The target is a bacterial DUF2442 domain-containing protein.

Target sequence: MIYPIAGYKGGNKISRIINVTANDDYTLLIEFEHGNQIRFNMEEMVRKLPYNAISDLEIFKKFRVEDTAICWDADKPTLIPLRLTVDNILFTIRG

Starting nanobody, numbered sequentially along the chain: EVQLVESGGGVVQPGGSLRLSCAASGFTFSKKPMSWYRQAAGIERELIAAINSRGEADYVDSVKGRFTISRDNSENTMYLQMNSLRAEDTGLYYCATILVSSPGKFDVYWGQGTLVTVSS

In silico complex, binder last:
């Protein structure tokens, strides 16, 4: 079961991420269009593969925001493209 | 200049052991997470183990219990102790780290690799 953000479930659109703030405690404040927010805690995730690469706070804070994902990828093609989608986030927080 | 130099590879029989080293220079080693990858012929490199700056380690299932990653910050060196080696562990072993390369950007840095051959 998918739990939509901003009241959308299986509809014509999914709320777009408009801003992400990364904090030193490995939390992300994720802001969506229409005003909804999620505070997502990655502290345990960064201790495990494959997210251990962003356990360096300098790297953790250097993400790229897409409409429905947060990405930590190098400028060159790399073996470590880490992608955190809205669906991943929703699945994680409901458990 | 960032440099990672692997060593310690060789030929061993199944069930044997090897200890790999990764000597690092050109960055603040003690503050950076480090990782080991391996590459078998015809296959993409796979992440097998990582260790953060506090010494906390994690492993993929295929090596858990057999391999131990460690670091010595006073020598700027990471290690991989490989025990109970199997034929499928044969491959080129790389150490890696991720460093900021310019404002707003980062890159993965690799060593040259050290070859491990497990054969009967």
């Amino acid at each position: 079961m998918i739990y939509p953000i901003a009241g959308y479930k299986g509809g014509n659109k999914i709320s777009r991420i408009i801003n992400v703030t990364a904090n030193d405690d490995y939390t992300l404040l994720i802001e969506f269009e229409h005003g909804n927010q999620i505070r997502f805690n990655m502290e345990e995730m960064v201790r495990k593969l494959p997210y251990n690469a962003i356990s360096d706070l300098e790297i953790f804070k250097k993400f790229r925001v897409e409409d429905t994902a947060i990405c930590w990828d190098a400028d060159k093609p790399t073996l470590i493209p880490l992608r955190l989608t809205v669906d991943n986030i929703l699945f994680t927080i409901r458990g | 200049e960032v440099q990672l130099v692997e060593s310690g590879g060789g030929v061993v029989q199944p069930g044997g052991s090897l200890r790999l080293s990764c000597a690092a220079s050109g960055f603040t080693f003690s503050k950076k997470p480090m990782s080991w990858y391996r590459q078998a012929a015809g296959i993409e490199r796979e992440l097998i183990a990582a260790i953060n700056s506090r010494g906390e380690a994690d492993y993929v299932d295929s090596v858990k219990g057999r391999f131990t990653i460690s670091r010595d910050n006073s020598e700027n060196t990471m290690y991989l102790q490989m025990n109970s080696l199997r034929a499928e562990d044969t491959g080129l072993y790389y150490c890696a780290t991720i460093l900021v390369s310019s404002p707003g950007k980062f890159d993965v840095y690799w060593g040259q690799g050290t070859l491990v051959t497990v054969s009967s």

All structures and binding outcomes here are computed predictions, not measurements.

Is the D58E, Y59I design a stronger or weaker binder than the starting nanobody? In the binder's CDR2, D58 rests against target K48 and L49 and hydrogen bonds to the L49 backbone, while Y59 only grazes L49. The prediction is much weaker, so the start remains the incumbent, the best design so far. No reliable pose emerges to show the new contacts. Glutamate keeps the charge, but its extra length may spoil the backbone bond.

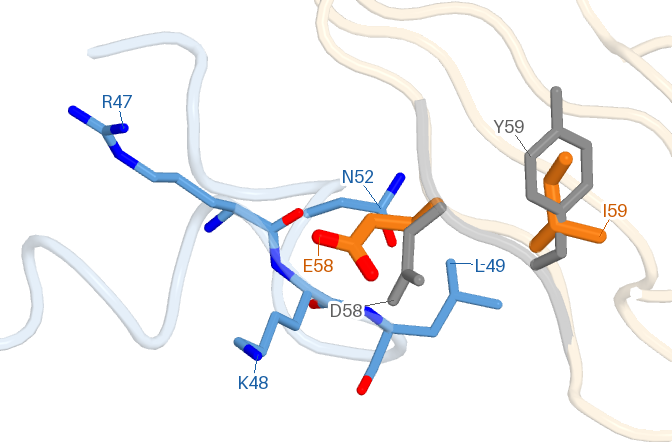
D58E and Y59I laid onto the earlier design's pose near target R47, K48, L49 and N52, with old side chains gray, new ones orange and target residues blue. These views use one predicted model apiece and draw its polar contacts as dashes; the text counts only contacts that most of the models share.

What do K32D and G104Y do to affinity? The binder's K32, in CDR1, forms salt bridges with target D56 and E58, and G104, in CDR3, brushes target K62. Predicted affinity falls sharply, and the binder cannot be placed with confidence. An aspartate facing acidic partners would probably be repelled, though trading a flexible glycine for a bulky ring could also hurt.

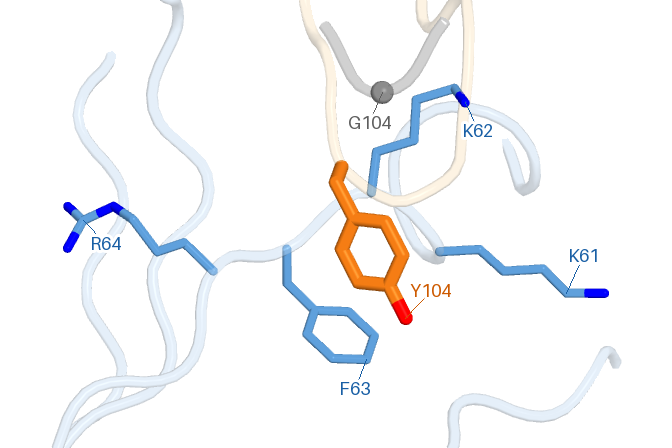
G104Y laid onto the earlier design's pose, beside target K61, K62, F63 and R64.

Are P33S and F106H harmful or helpful to the complex? In CDR1, P33 leans on target D56, and in CDR3, F106 sits among target I59, K62, W72, D73 and A74. The pair is predicted to help, and this design becomes the incumbent.

S33 hydrogen bonds to the backbone of target N52 and uses its own backbone to bond with D56. H106 stays against target I59 and A74, bonds to the K62 backbone and pairs backbone to backbone with D75. The binder's K32 loses its bridge to target E58, but the new hydrogen bonds plausibly outweigh that. Proline has no backbone NH to donate, and phenylalanine has no polar ring atoms, so either swap could be contributing.

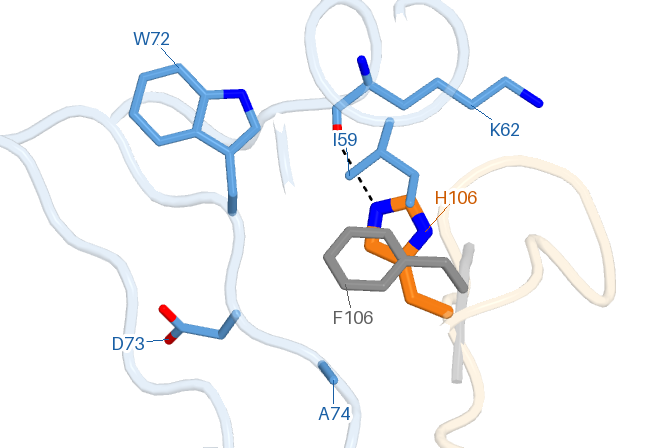
F106H among target I59, K62, W72, D73 and A74.

Would N52Q with D58Q hurt the binder's grip? The binder's own N52, in CDR2, makes only glancing contact with target S55, while D58 holds the backbone of target L49. Yes, predicted binding is far weaker, with no trustworthy pose. Glutamine is longer than aspartate and uncharged, which may suit the loop around target K48 poorly, although N52Q could share the blame.

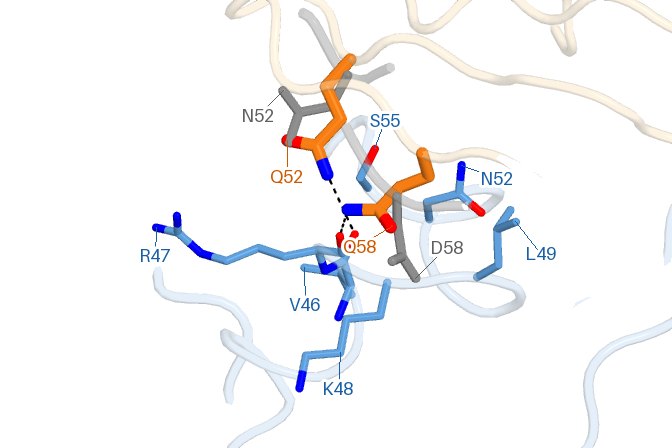
D58Q and N52Q near target R47, K48, L49, N52 and S55.

Does a design with Y59A and V100I bind more strongly or more weakly than the incumbent? The binder's Y59 skims target L49, and V100, in CDR3, lies against target E58 and K62. More weakly, the model says. A59 still skims L49, while I100 now meets target E58 and I59. Nearby, the binder's K32 switches its salt bridge from target D56 to E58, and S33 gains a hydrogen bond to target S55. The larger isoleucine may be nudging CDR1, but losing the tyrosine could also matter.

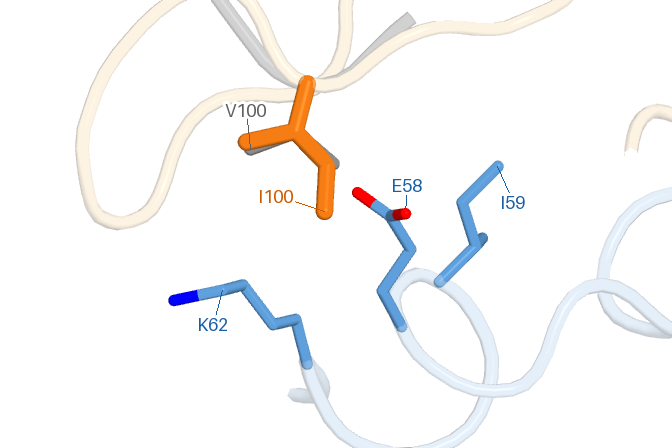
V100I beside target E58, I59 and K62.

How does affinity respond to E56V and I98Y? In CDR2, E56 forms a salt bridge with target R47, and in CDR3, I98 nestles against the hydrophobic target residues A53, I59 and I80. Computed affinity drops. V56 still touches R47 but cannot pair with its charge. Y98 contacts target A53, I59 and L82 and bonds to the backbones of W72 and A74. The binder's K32 also regains target E58, and its R54 no longer sits close to target R47. Those apparent gains seem too small to pay for the lost salt bridge, the added bulk, or both.

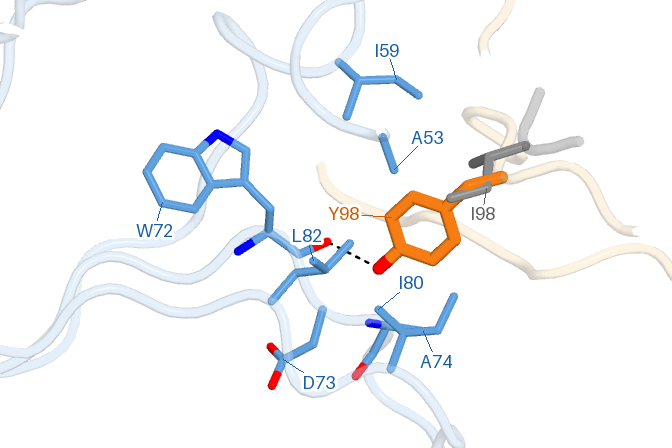
I98Y surrounded by target A53, I59, W72, A74, I80 and L82.

Is pairing K32P with V100I good or bad for the complex? The incumbent's K32 bridges to target D56, and its V100 touches target E58 and K62. Very bad, by prediction, and no convincing pose remains. V100I kept a pose when paired with Y59A, so suspicion falls on the proline, which removes a positive charge and constrains the CDR1 backbone.

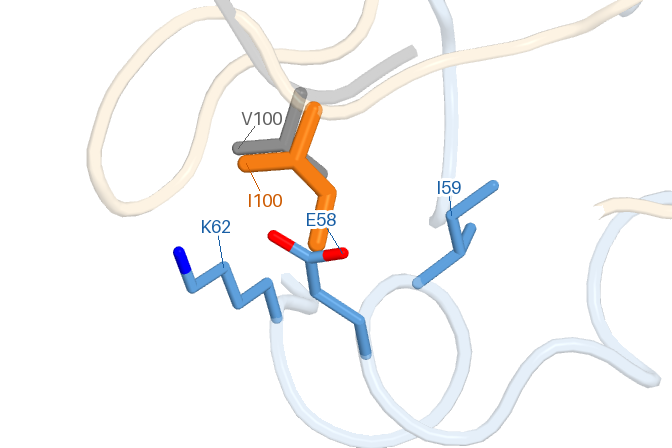
V100I laid onto the earlier design's pose, near target E58, I59 and K62.

Would D58M and V108L loosen the binder's hold? D58 bonds to the backbone of target L49, and V108, in CDR3, rests on target I80. Yes, the modelled hold is much weaker, and the binder's placement becomes uncertain. Methionine is a poor stand-in for a hydrogen-bonding carboxylate, a likely cost whatever the larger leucine does.

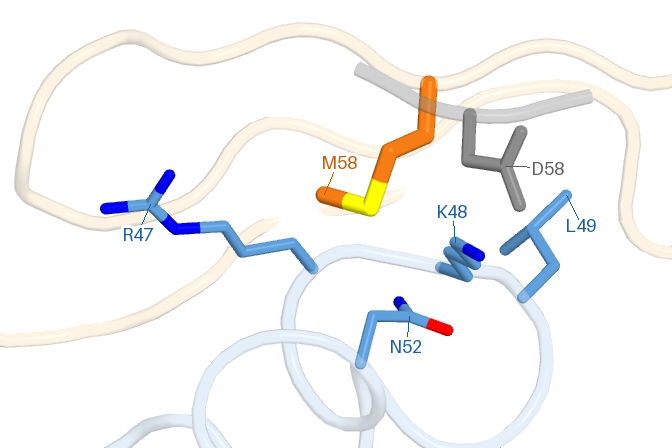
D58M beside target R47, K48, L49 and N52.

Is the S33A, D58N design stronger or weaker than the incumbent? The binder's S33 hydrogen bonds with target N52 and D56, and its D58 lies along target K48 and L49. It is predicted to bind far more weakly, without a dependable pose. Both swaps look mild, but one deletes a hydroxyl and the other a charge, perhaps loosening CDR1 and CDR2 together.

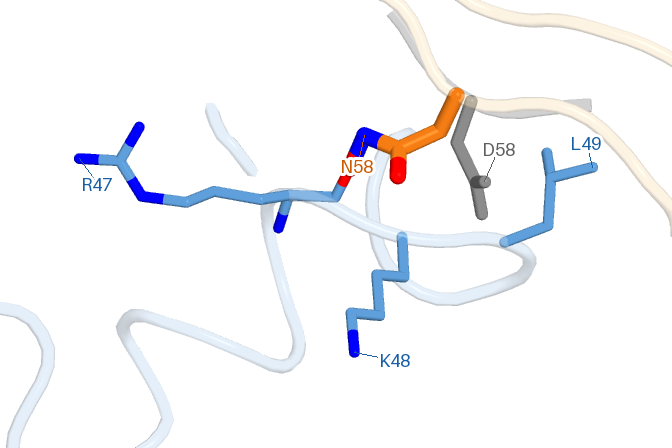
D58N next to target R47, K48 and L49.

What happens to affinity with S33T and K105P? S33 bonds with target N52 and D56, whereas K105, in CDR3, has no consistent target contact in the incumbent. Predicted affinity rises, and both swaps are carried forward alongside H106.

T33 presses against target N52 and hydrogen bonds to S55 and D56, keeping its backbone bond to D56. P105 settles onto target D73, A74 and D75. Elsewhere, the binder's K32 recovers its bridge to target E58, and the backbone of V108 bonds to target D75 and K76. Threonine adds a methyl while keeping the hydroxyl, and proline may hold CDR3 in a shape that matches the target loop. The credit cannot be divided between them.

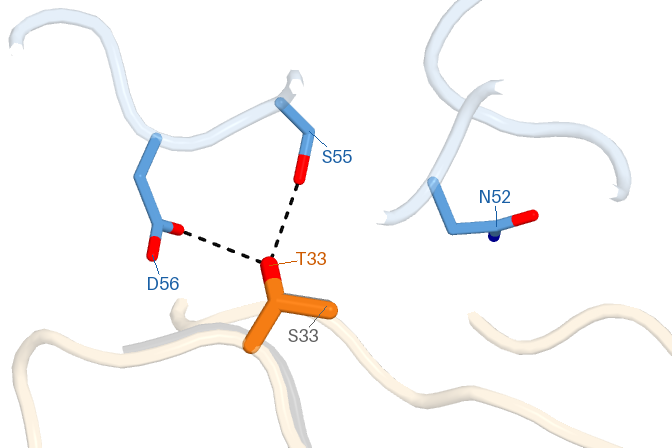
S33T with target N52, S55 and D56.

Do R54W and D107H harm or help the complex? Each old residue faces a like charge: R54, in CDR2, is near target R47, and D107, in CDR3, is near target D75. They help in the model, making this design the incumbent. W54 lies against target Y26 and S55, while H107 touches D75 and hydrogen bonds to it. The likely explanation is that repulsion gives way to favorable contact, though neither swap is tested alone.

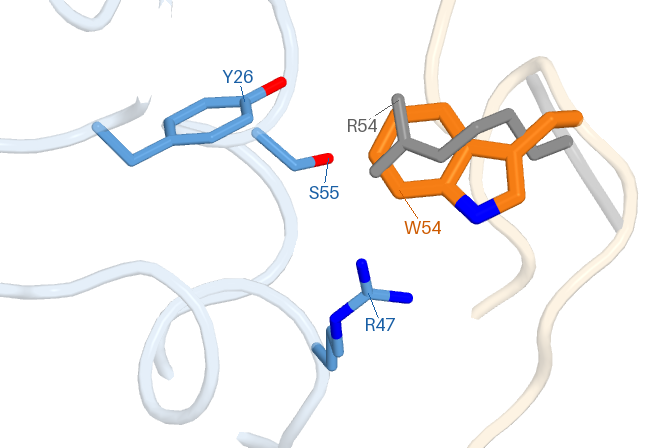
R54W near target Y26, R47 and S55.

Would G104N with H107N weaken the grip? The binder's G104 has no lasting contact with the target, and H107 hydrogen bonds to target D75. Yes, binding is expected to weaken. N104 reaches target K62, and the binder's H106 and W110 pick up target I59 and K76 respectively, but N107 hardly meets D75. Losing that bond, or the glycine's flexibility, may cost more than the new packing returns.

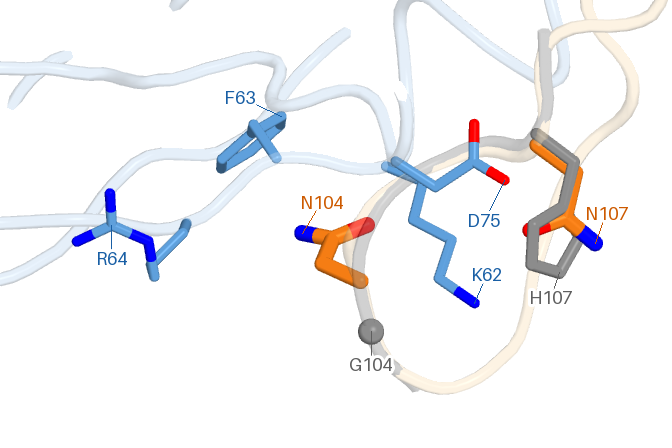
G104N and H107N with target K62, F63, R64 and D75.

Do D58W and H107Y make a stronger or weaker binder? D58 bonds to the backbone of target L49, and H107 to target D75. A much weaker one, according to the prediction, which offers no firm pose. Tryptophan probably cannot fit where the small aspartate does, and tyrosine may be too long to reproduce the histidine's bond.

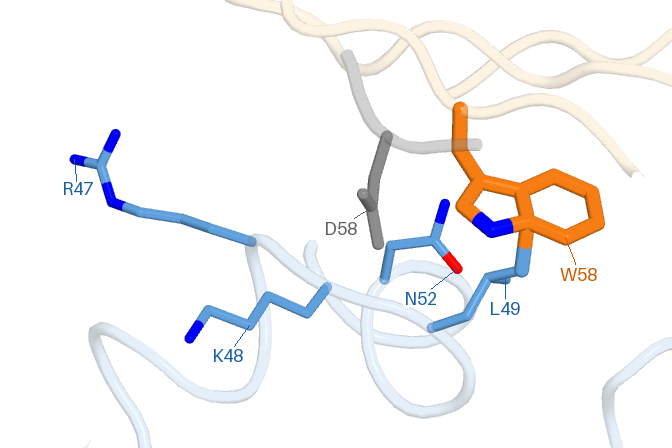
D58W beside target R47, K48, L49 and N52.

What do D58N and V108P do to affinity? D58 sits on target K48 and L49, while V108 touches target K76 and bonds through its backbone to D75 and K76. They reduce the predicted affinity. N58 stays against L49 but bonds to the backbone of target R47 instead. P108 contacts target A74, K76 and T78 without the earlier backbone bonds, consistent in part with proline's missing NH. Either change could explain the decline.

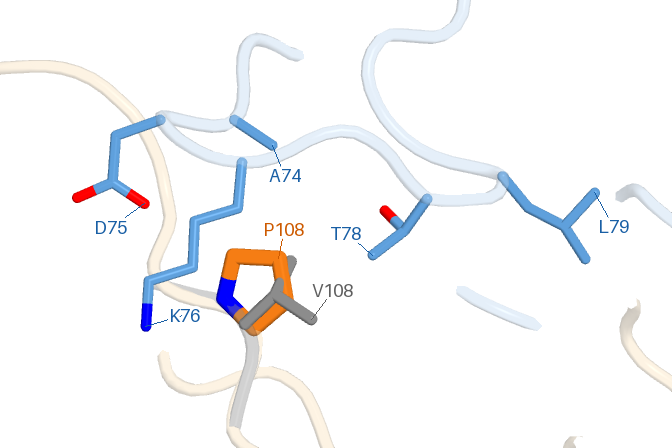
V108P among target A74, D75, K76, T78 and L79.

Is W54Y with D58Q helpful or harmful? The binder's W54 lies on target Y26 and S55, and D58 engages target K48 and L49. The pair is computed to be very harmful. Y54 finds no stable partner, and Q58 shifts to target R47 and K48, bonding to the R47 backbone. The binder's T33 and A50 both lose contact with target N52, although H106 gains target I59. A smaller ring and a longer polar side chain may together unseat this side of the interface.

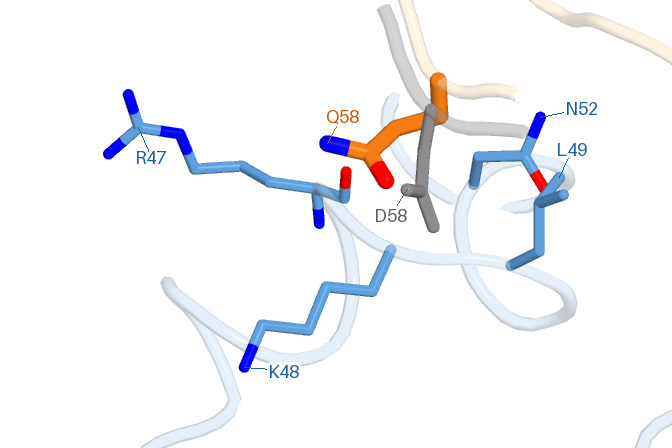
D58Q near target R47, K48, L49 and N52.

Would H106R and V108E hurt the binder's grip? H106 bonds to the backbone of target K62, D73 and D75, and the V108 backbone bonds to target D75 and K76. Yes, predicted binding weakens. R106 turns to target W72 and D73, bonding to the W72 backbone, and E108 bonds to target T78 and the L79 backbone. The binder's G104 gains a backbone bond to target K62, but S102 leaves K62, and P105 loses target D73 and A74. CDR3 appears to trade a close fit for less useful contacts.

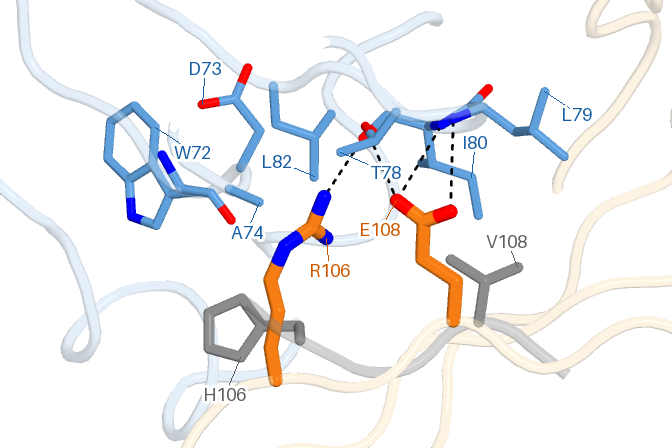
H106R and V108E with target W72, D73, A74, T78 and L79.

The best design overall is the one that adds R54W and D107H. It differs from the start by P33T, R54W, K105P, F106H and D107H, and it is predicted to bind far better, with a confidently modelled interface.

Final sequence: EVQLVESGGGVVQPGGSLRLSCAASGFTFSKKTMSWYRQAAGIERELIAAINSWGEADYVDSVKGRFTISRDNSENTMYLQMNSLRAEDTGLYYCATILVSSPGPHHVYWGQGTLVTVSS

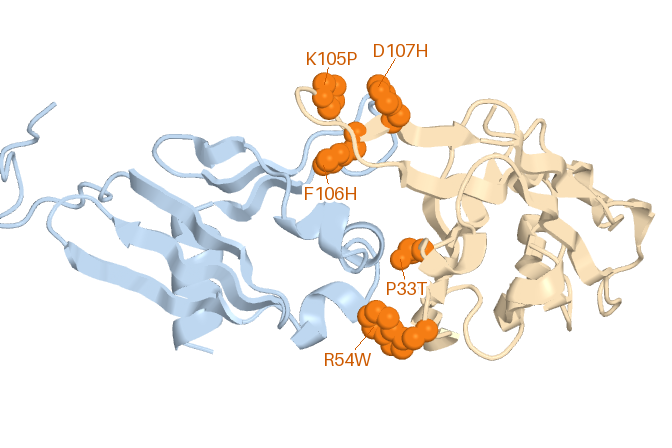
The whole final complex, with the target pale blue, the binder pale orange and the side chains that differ from the start as orange spheres.

So what does this target want from a binder? In CDR1, the predictions favor a positive K32 facing target D56 and E58, and a small hydroxyl-bearing residue such as T33 to bond with target N52, S55 and D56. In CDR2, they favor a broad aromatic W54 against target Y26, an acidic E56 opposite target R47, and a short, acidic D58 at the backbone of target L49. Every design that replaces D58 fares worse, usually by a lot, although each also carries another swap.

In CDR3, the predictions favor modest hydrophobic side chains, I98 and V100, against target I59. They also favor a rigid P105, polar rings at H106 and H107, and a V108 backbone free to hydrogen bond, all following the target from D73 to K76. Because the swaps come in pairs, these preferences are inferences. They point away from placing like charges near target R47, D56 or D75, lengthening or neutralizing the binder's D58, putting proline at binder positions 32 or 108, and giving up backbone hydrogen bonds for extra side-chain contact.